Side-chain swaps in a minibinder against the CIDE-N domain

The target is the CIDE-N domain of mouse DNA fragmentation factor subunit alpha.

Target sequence: PLKPCLLRRNHSRDQHGVAASSLEELRSKACELLAIDKSLTPITLVLAEDGTIVDDDDYFLCLPSNTKFVALACNEKWIY

Starting minibinder: NHNFSPAERLALRRAAIYMLMEEARKIVREFRAAGGRLDEEDLERRIRRIAKEVRAMGMSEEEAREIVLKVVSRAREQMQ

Computed backbone of the complex, before any changes:
């Protein structure tokens, strides 16, 4: 089943709703939604609350609905 | 317990990962609040404690340690 999530870029306050049933799906939708070029490296998804990298699908699936993520493009660093 | 169905084993694994990630995030919060100081002896005690809890869910101490230390290591790198 789809998990609703909130998503933004590192320097933006504009949050976007996105639904995904896996971390790979969330990454793909994040690139499309935020116009991130995925040709160089995969994006990094972090929790907005504290910058924890989410790279394990089992962890993603246990996170609550409406968890806030920040998508980091190649070489971007999380900014609190 | 060796009598768990495959579905039950997956659910327990996901719960164990969630518990480990939450403990690791707590350690990181304390690390940051302390200005980047990390009490290695306390970290070891906390890892052993949480590893014992998740062992009941079928996760080895080696994997539990790896998950927690990965999160802590990433946070230490970010403080650089």
């Amino acid at each position: 089943p789809l998990k609703p999530c909130l998503l933004r870029r590192n320097h933006s306050r504009d949050q976007h709703g996105v639904a995904a049933s896996s971390l790979e799906e969330l990454r793909s939708k994040a690139c499309e939604l935020l116009a991130i070029d995925k040709s160089l490296t995969p994006i990094t998804l972090v929790l907005a609350e504290d910058g924890t990298i989410v790279d394990d699908d089992d962890y993603f699936l246990c996170l609550p609905s409406n968890t806030k993520f920040v998508a980091l493009a190649c070489n971007e660093k999380w900014i609190y | 317990n060796h009598n768990f169905s495959p579905a039950e084993r997956l659910a327990l694994r996901r719960a164990a990962i969630y518990m480990l990630m939450e403990e690791a995030r707590k350690i990181v919060r304390e690390f940051r609040a302390a200005g980047g100081r990390l009490d290695e002896e306390d970290l070891e005690r906390r890892i052993r404690r949480i590893a014992k809890e998740v062992r009941a869910m079928g996760m080895s101490e080696e994997e539990a340690r790896e998950i927690v230390l990965k999160v802590v290591s990433r946070a230490r790198e970010q403080m650089q």

All structures and binding outcomes here are computed predictions, with no measurements behind them.

The first mutant combines L10->K in helix 1 with M57->K in helix 2, and it ranks higher than the start. L10 only grazes target D58, and neither lysine holds a target contact. Elsewhere, binder R14 gains packing against target L61, and binder E22 gains a hydrogen bond to target Y59. Added positive charge may suit this acidic site, though the effects of the two swaps cannot be separated. Both are kept.

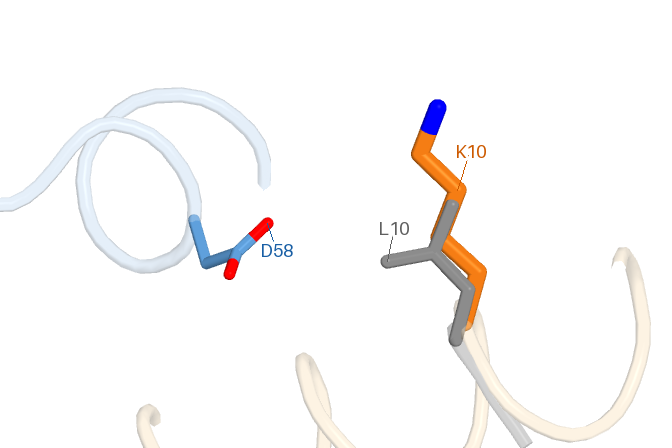
L10->K beside target D58, with the old side chain in gray, the new one in orange and the target in blue. Throughout, dashed lines are the polar contacts of just the one model drawn; some don't hold up in repeat predictions, and the text doesn't count them.

With M21->I and R25->N, both in helix 1, predicted binding is greatly reduced. M21 had rested on target Y59, while R25 lay against target L47 and T52 and formed salt bridges with E49 and D50. The mutant cannot be placed reliably on the target. A short, neutral asparagine cannot supply those salt bridges, although the branched isoleucine may also contribute. Both swaps are dropped.

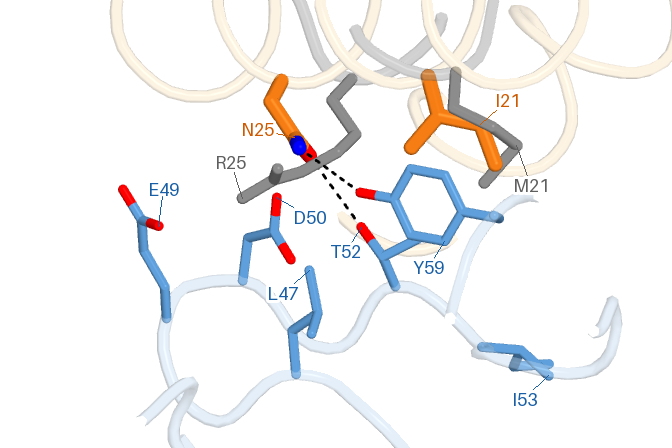
R25->N and M21->I, with target L47, E49, D50, T52, I53 and Y59.

Next come R13->H in helix 1 and K70->Q in helix 3, and the modelled interaction gets stronger. R13 had a salt bridge with target D58, which H13 only brushes. K70 had one with target D55, and Q70 makes no lasting contact. These losses do not explain the gain, but they suggest that both bridges are dispensable. This mutant becomes the best design so far.

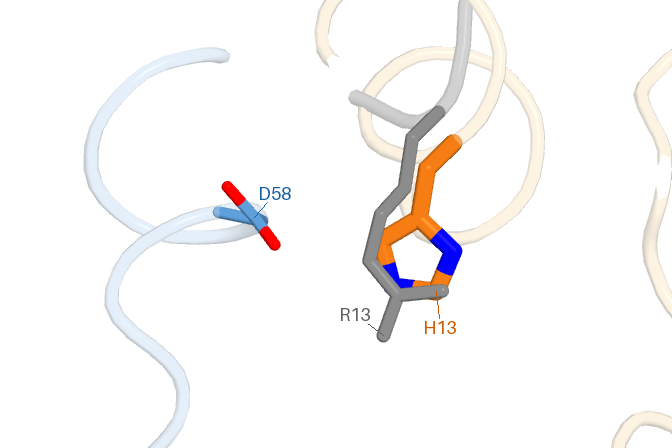
R13->H beside target D58.

Pairing F4->Y in a loop with R49->E in helix 2 leaves predicted binding essentially unchanged. Neither position engages the target before or after, which may be why even a charge reversal is tolerated. The pair is not kept.

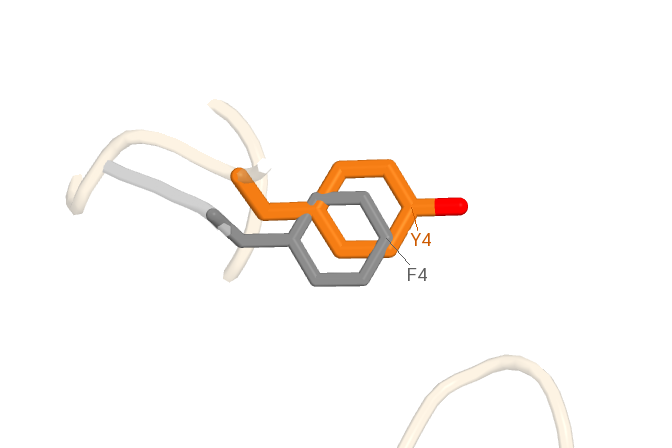
F4->Y, with no target residue near enough to draw.

The helix 1 swaps R14->F and M21->Y rank about level with the best design so far. F14 loses the salt bridge to target D58 but still packs there, and touches C62 in place of L61. Y21 keeps target Y59 and adds T52. Binder H13 and R32 gain hydrogen bonds to target D58 and Y80, respectively, while binder Y18 and E22 lose their contacts with target Y59. The gains and losses plausibly cancel, and neither swap is retained.

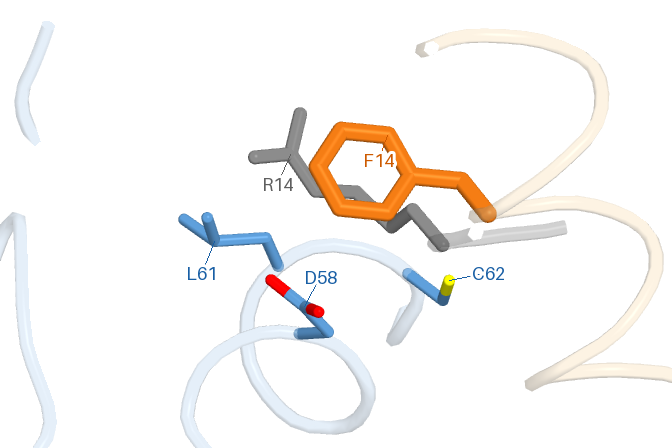
R14->F with target D58, L61 and C62.

A mutant carrying L12->M and F31->M, both in helix 1, ranks slightly higher. Neither the old nor the new side chains stay in touch with the target, so contacts offer no explanation for the small gain. Both methionines carry forward.

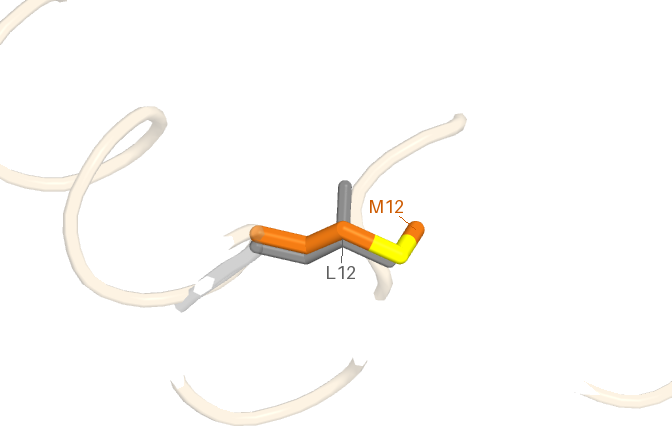
L12->M, with no target residue close enough to show.

With H13->R and I17->V in helix 1, the modelled interaction stays about as strong. The restored arginine forms salt bridges with target D56 and D58. Valine keeps the isoleucine's packing against target Y59 and adds D58, and binder R25 gains a hydrogen bond to target T52. The extra contacts bring no clear benefit, and the mutant is set aside.

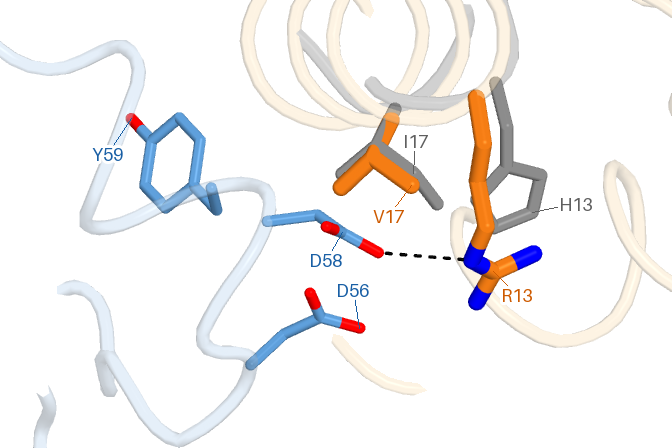
I17->V and H13->R with target D56, D58 and Y59.

Combining the loop swap F4->Y with H13->R leaves predicted binding about the same. Y4 stays off the target, and R13 turns the histidine's glancing contact with target D58 into a salt bridge. That bridge again appears to add little, so the best design so far keeps F4 and H13.

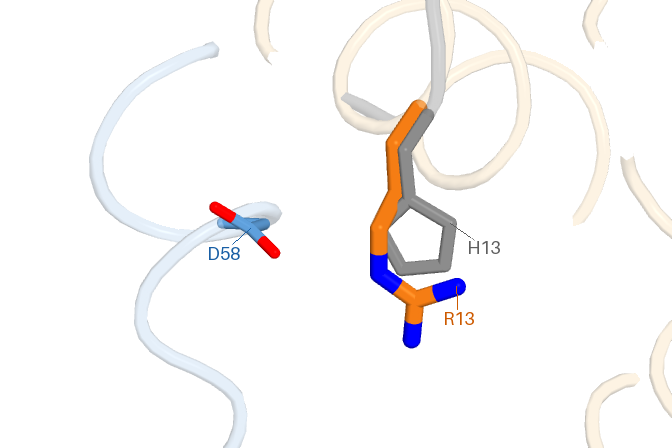
H13->R beside target D58.

The next mutant has M21->Y and I27->V in helix 1, and its rank hardly moves. Where methionine met target Y59, the larger tyrosine also reaches T52 and D56. Binder H13 and R25 gain hydrogen bonds to target D58 and T52, respectively, and position 27 stays out of the interface. Tyrosine seems to fit at 21 without offering an advantage. Neither swap is kept.

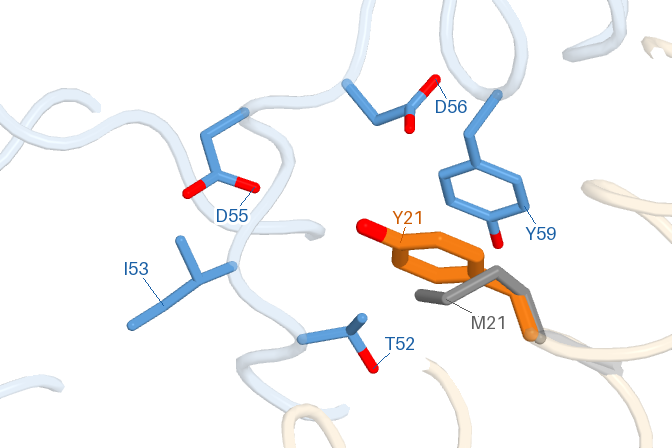
M21->Y among target T52, I53, D55, D56 and Y59.

Together, R25->K and R32->F in helix 1 are predicted to destabilize the complex severely. R25 had bridged target E49 and D50, packed against T52 and hydrogen-bonded to Y59, whereas lysine keeps only the D50 bridge. F32 trades a hydrogen bond to the target D50 backbone for packing against Y80. Binder H13 and V28 gain contacts, but binder Y18, R74 and Q78 lose their links to target Y59, D55 and G51, respectively. Charge alone may be insufficient at 25, since arginine's broad guanidinium group can serve several partners at once, though the swap at 32 could share the blame. Both are rejected.

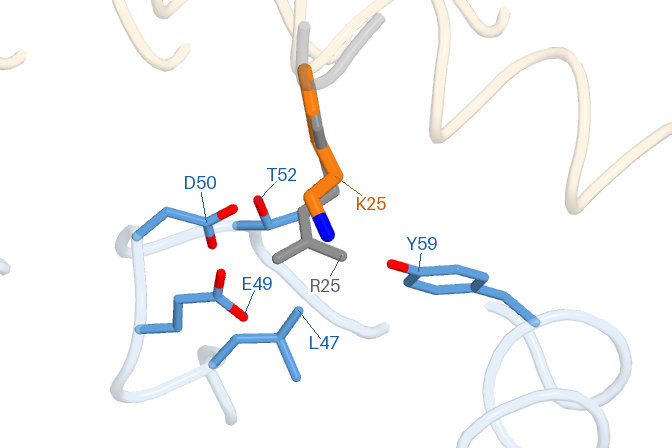
R25->K with target L47, E49, D50, T52 and Y59.

With R14->Y and I17->F in helix 1, the mutant ranks far lower. R14 had packed against target D58 and formed a salt bridge with it, and I17 had leaned on target Y59. No dependable arrangement of the complex now emerges. Since an aromatic residue at 14 was tolerated in an earlier mutant, bulk at 17 or crowding between rings one helical turn apart is a plausible cause. The pair is discarded.

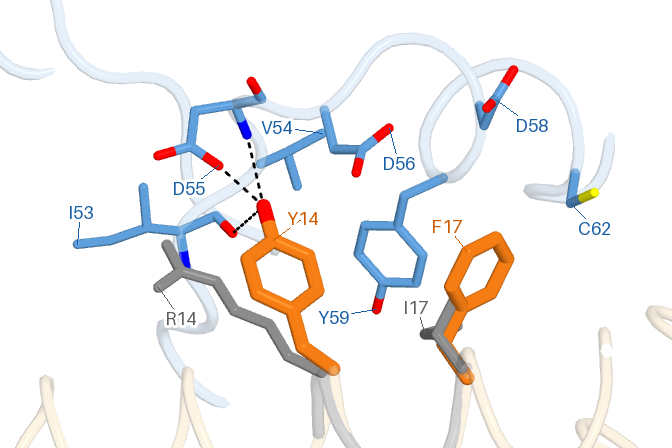
R14->Y and I17->F near target D55, D56, D58, Y59 and C62, with the old binder laid onto the new pose.

Swapping M21->Q in helix 1 and E66->R in helix 3 sharply reduces predicted binding. M21 had packed against target Y59, E66 had no regular partner on the target, and the mutant's placement is uncertain. Polar glutamine may be a poor substitute against the aromatic ring, but the charge reversal at 66 cannot be ruled out. Neither carries forward.

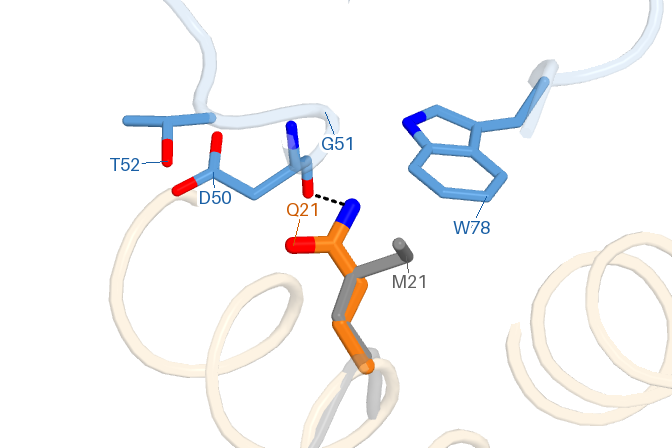
M21->Q near target D50, G51, T52 and W78, with the old binder laid onto the new pose.

When helix 1 takes M21->W and E22->L, the modelled interaction gets weaker. W21 keeps target Y59 and adds T52, while L22 gives up the glutamate's light touch on Y59. Binder R25 and Q78 gain contacts, but binder R14 loses its hold on target D58, and binder R32 loses its bond to the target D50 backbone. The bulky indole may shift the helix, although the leucine could also matter. Both swaps are dropped.

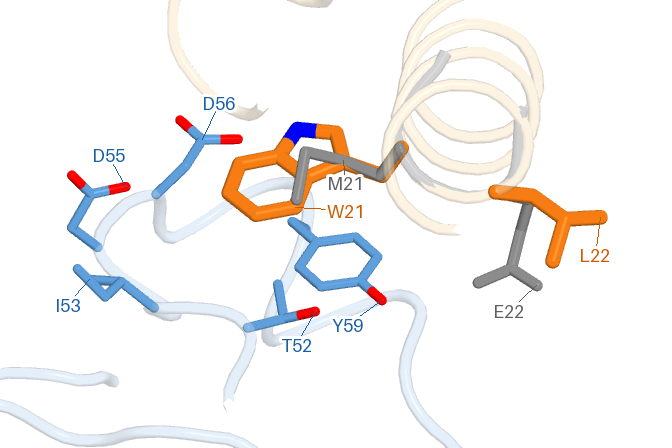
M21->W and E22->L with target T52, I53, D55, D56 and Y59.

I17->V returns, now with A24->G in the same helix, and predicted binding is slightly improved. Valine again adds target D58 to the packing against Y59, and binder R25 again gains a hydrogen bond to target T52. Position 24 has no persistent target contact in either form. The same gains came without benefit alongside H13->R, so valine alone cannot take the credit. Both swaps are kept.

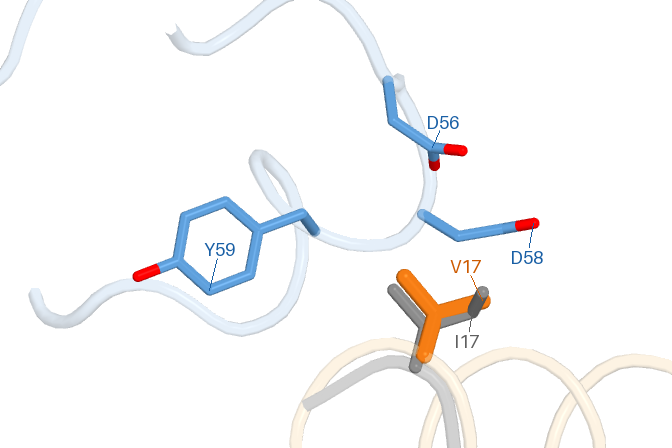
I17->V with target D56, D58 and Y59.

Y18->M in helix 1 and Q78->H in helix 3 make the modelled interaction much weaker. M18 touches target Y59 and C62, as tyrosine did. H78 loses the glutamine's hydrogen bond to the target G51 backbone and only skims I53. Binder R14, V17 and E22 also lose contacts with target L61, D58 and Y59, respectively. The ring at 18, the backbone bond or both may help seat the binder. The mutant is rejected.

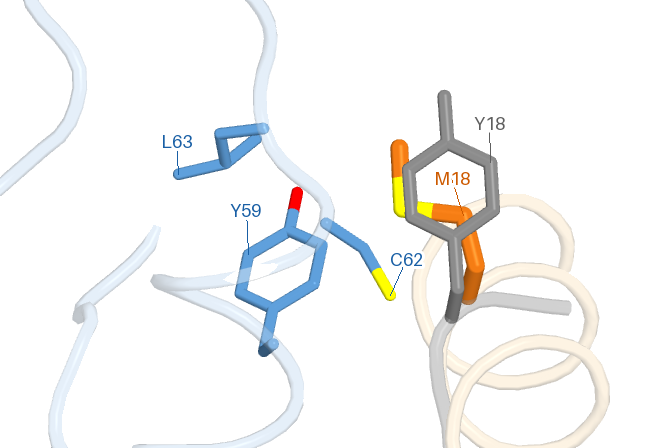
Y18->M with target Y59, C62 and L63.

The best design overall is the mutant that introduces I17->V with A24->G, on top of L10->K, M57->K, R13->H, K70->Q, L12->M and F31->M. It ranks far higher than the start, and its interface is predicted with confidence.

Final sequence: NHNFSPAERKAMHRAAVYMLMEEGRKIVREMRAAGGRLDEEDLERRIRRIAKEVRAKGMSEEEAREIVLQVVSRAREQMQ

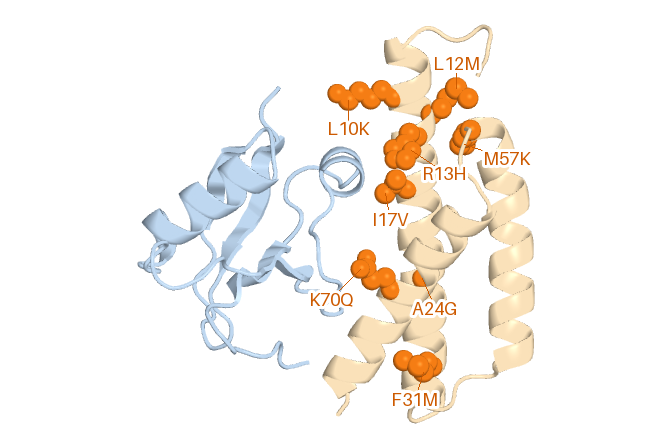
The final complex, with the target in pale blue, the binder in pale orange and side chains that differ from the start as orange spheres.

The predictions favor a binder that surrounds target Y59 with nonpolar side chains and meets the nearby acidic residues with arginines. On helix 1, V17, Y18 and M21 pack against that ring, and E22 hydrogen-bonds to the same residue. The favored choices are valine or isoleucine at 17, tyrosine at 18, and methionine or tyrosine at 21. Binder R25 pairs with target E49 and D50 and also engages L47, T52 and Y59, while binder R32 bonds to the D50 backbone. Binder R14 covers target D58, L61 and C62, though phenylalanine is tolerated there alongside Y21. On helix 3, R74 meets target I53 and D55, and Q78 bonds to the target G51 backbone.

Because the swaps come in pairs, the warnings are tentative. The predictions disfavor replacing R25, even with lysine, and giving up Y18 or the backbone bonds from R32 and Q78. They also disfavor phenylalanine at 17 and isoleucine, glutamine or tryptophan at 21. Salt bridges from binder positions 13 and 70 appear optional, and added contacts alone are a poor guide to predicted binding.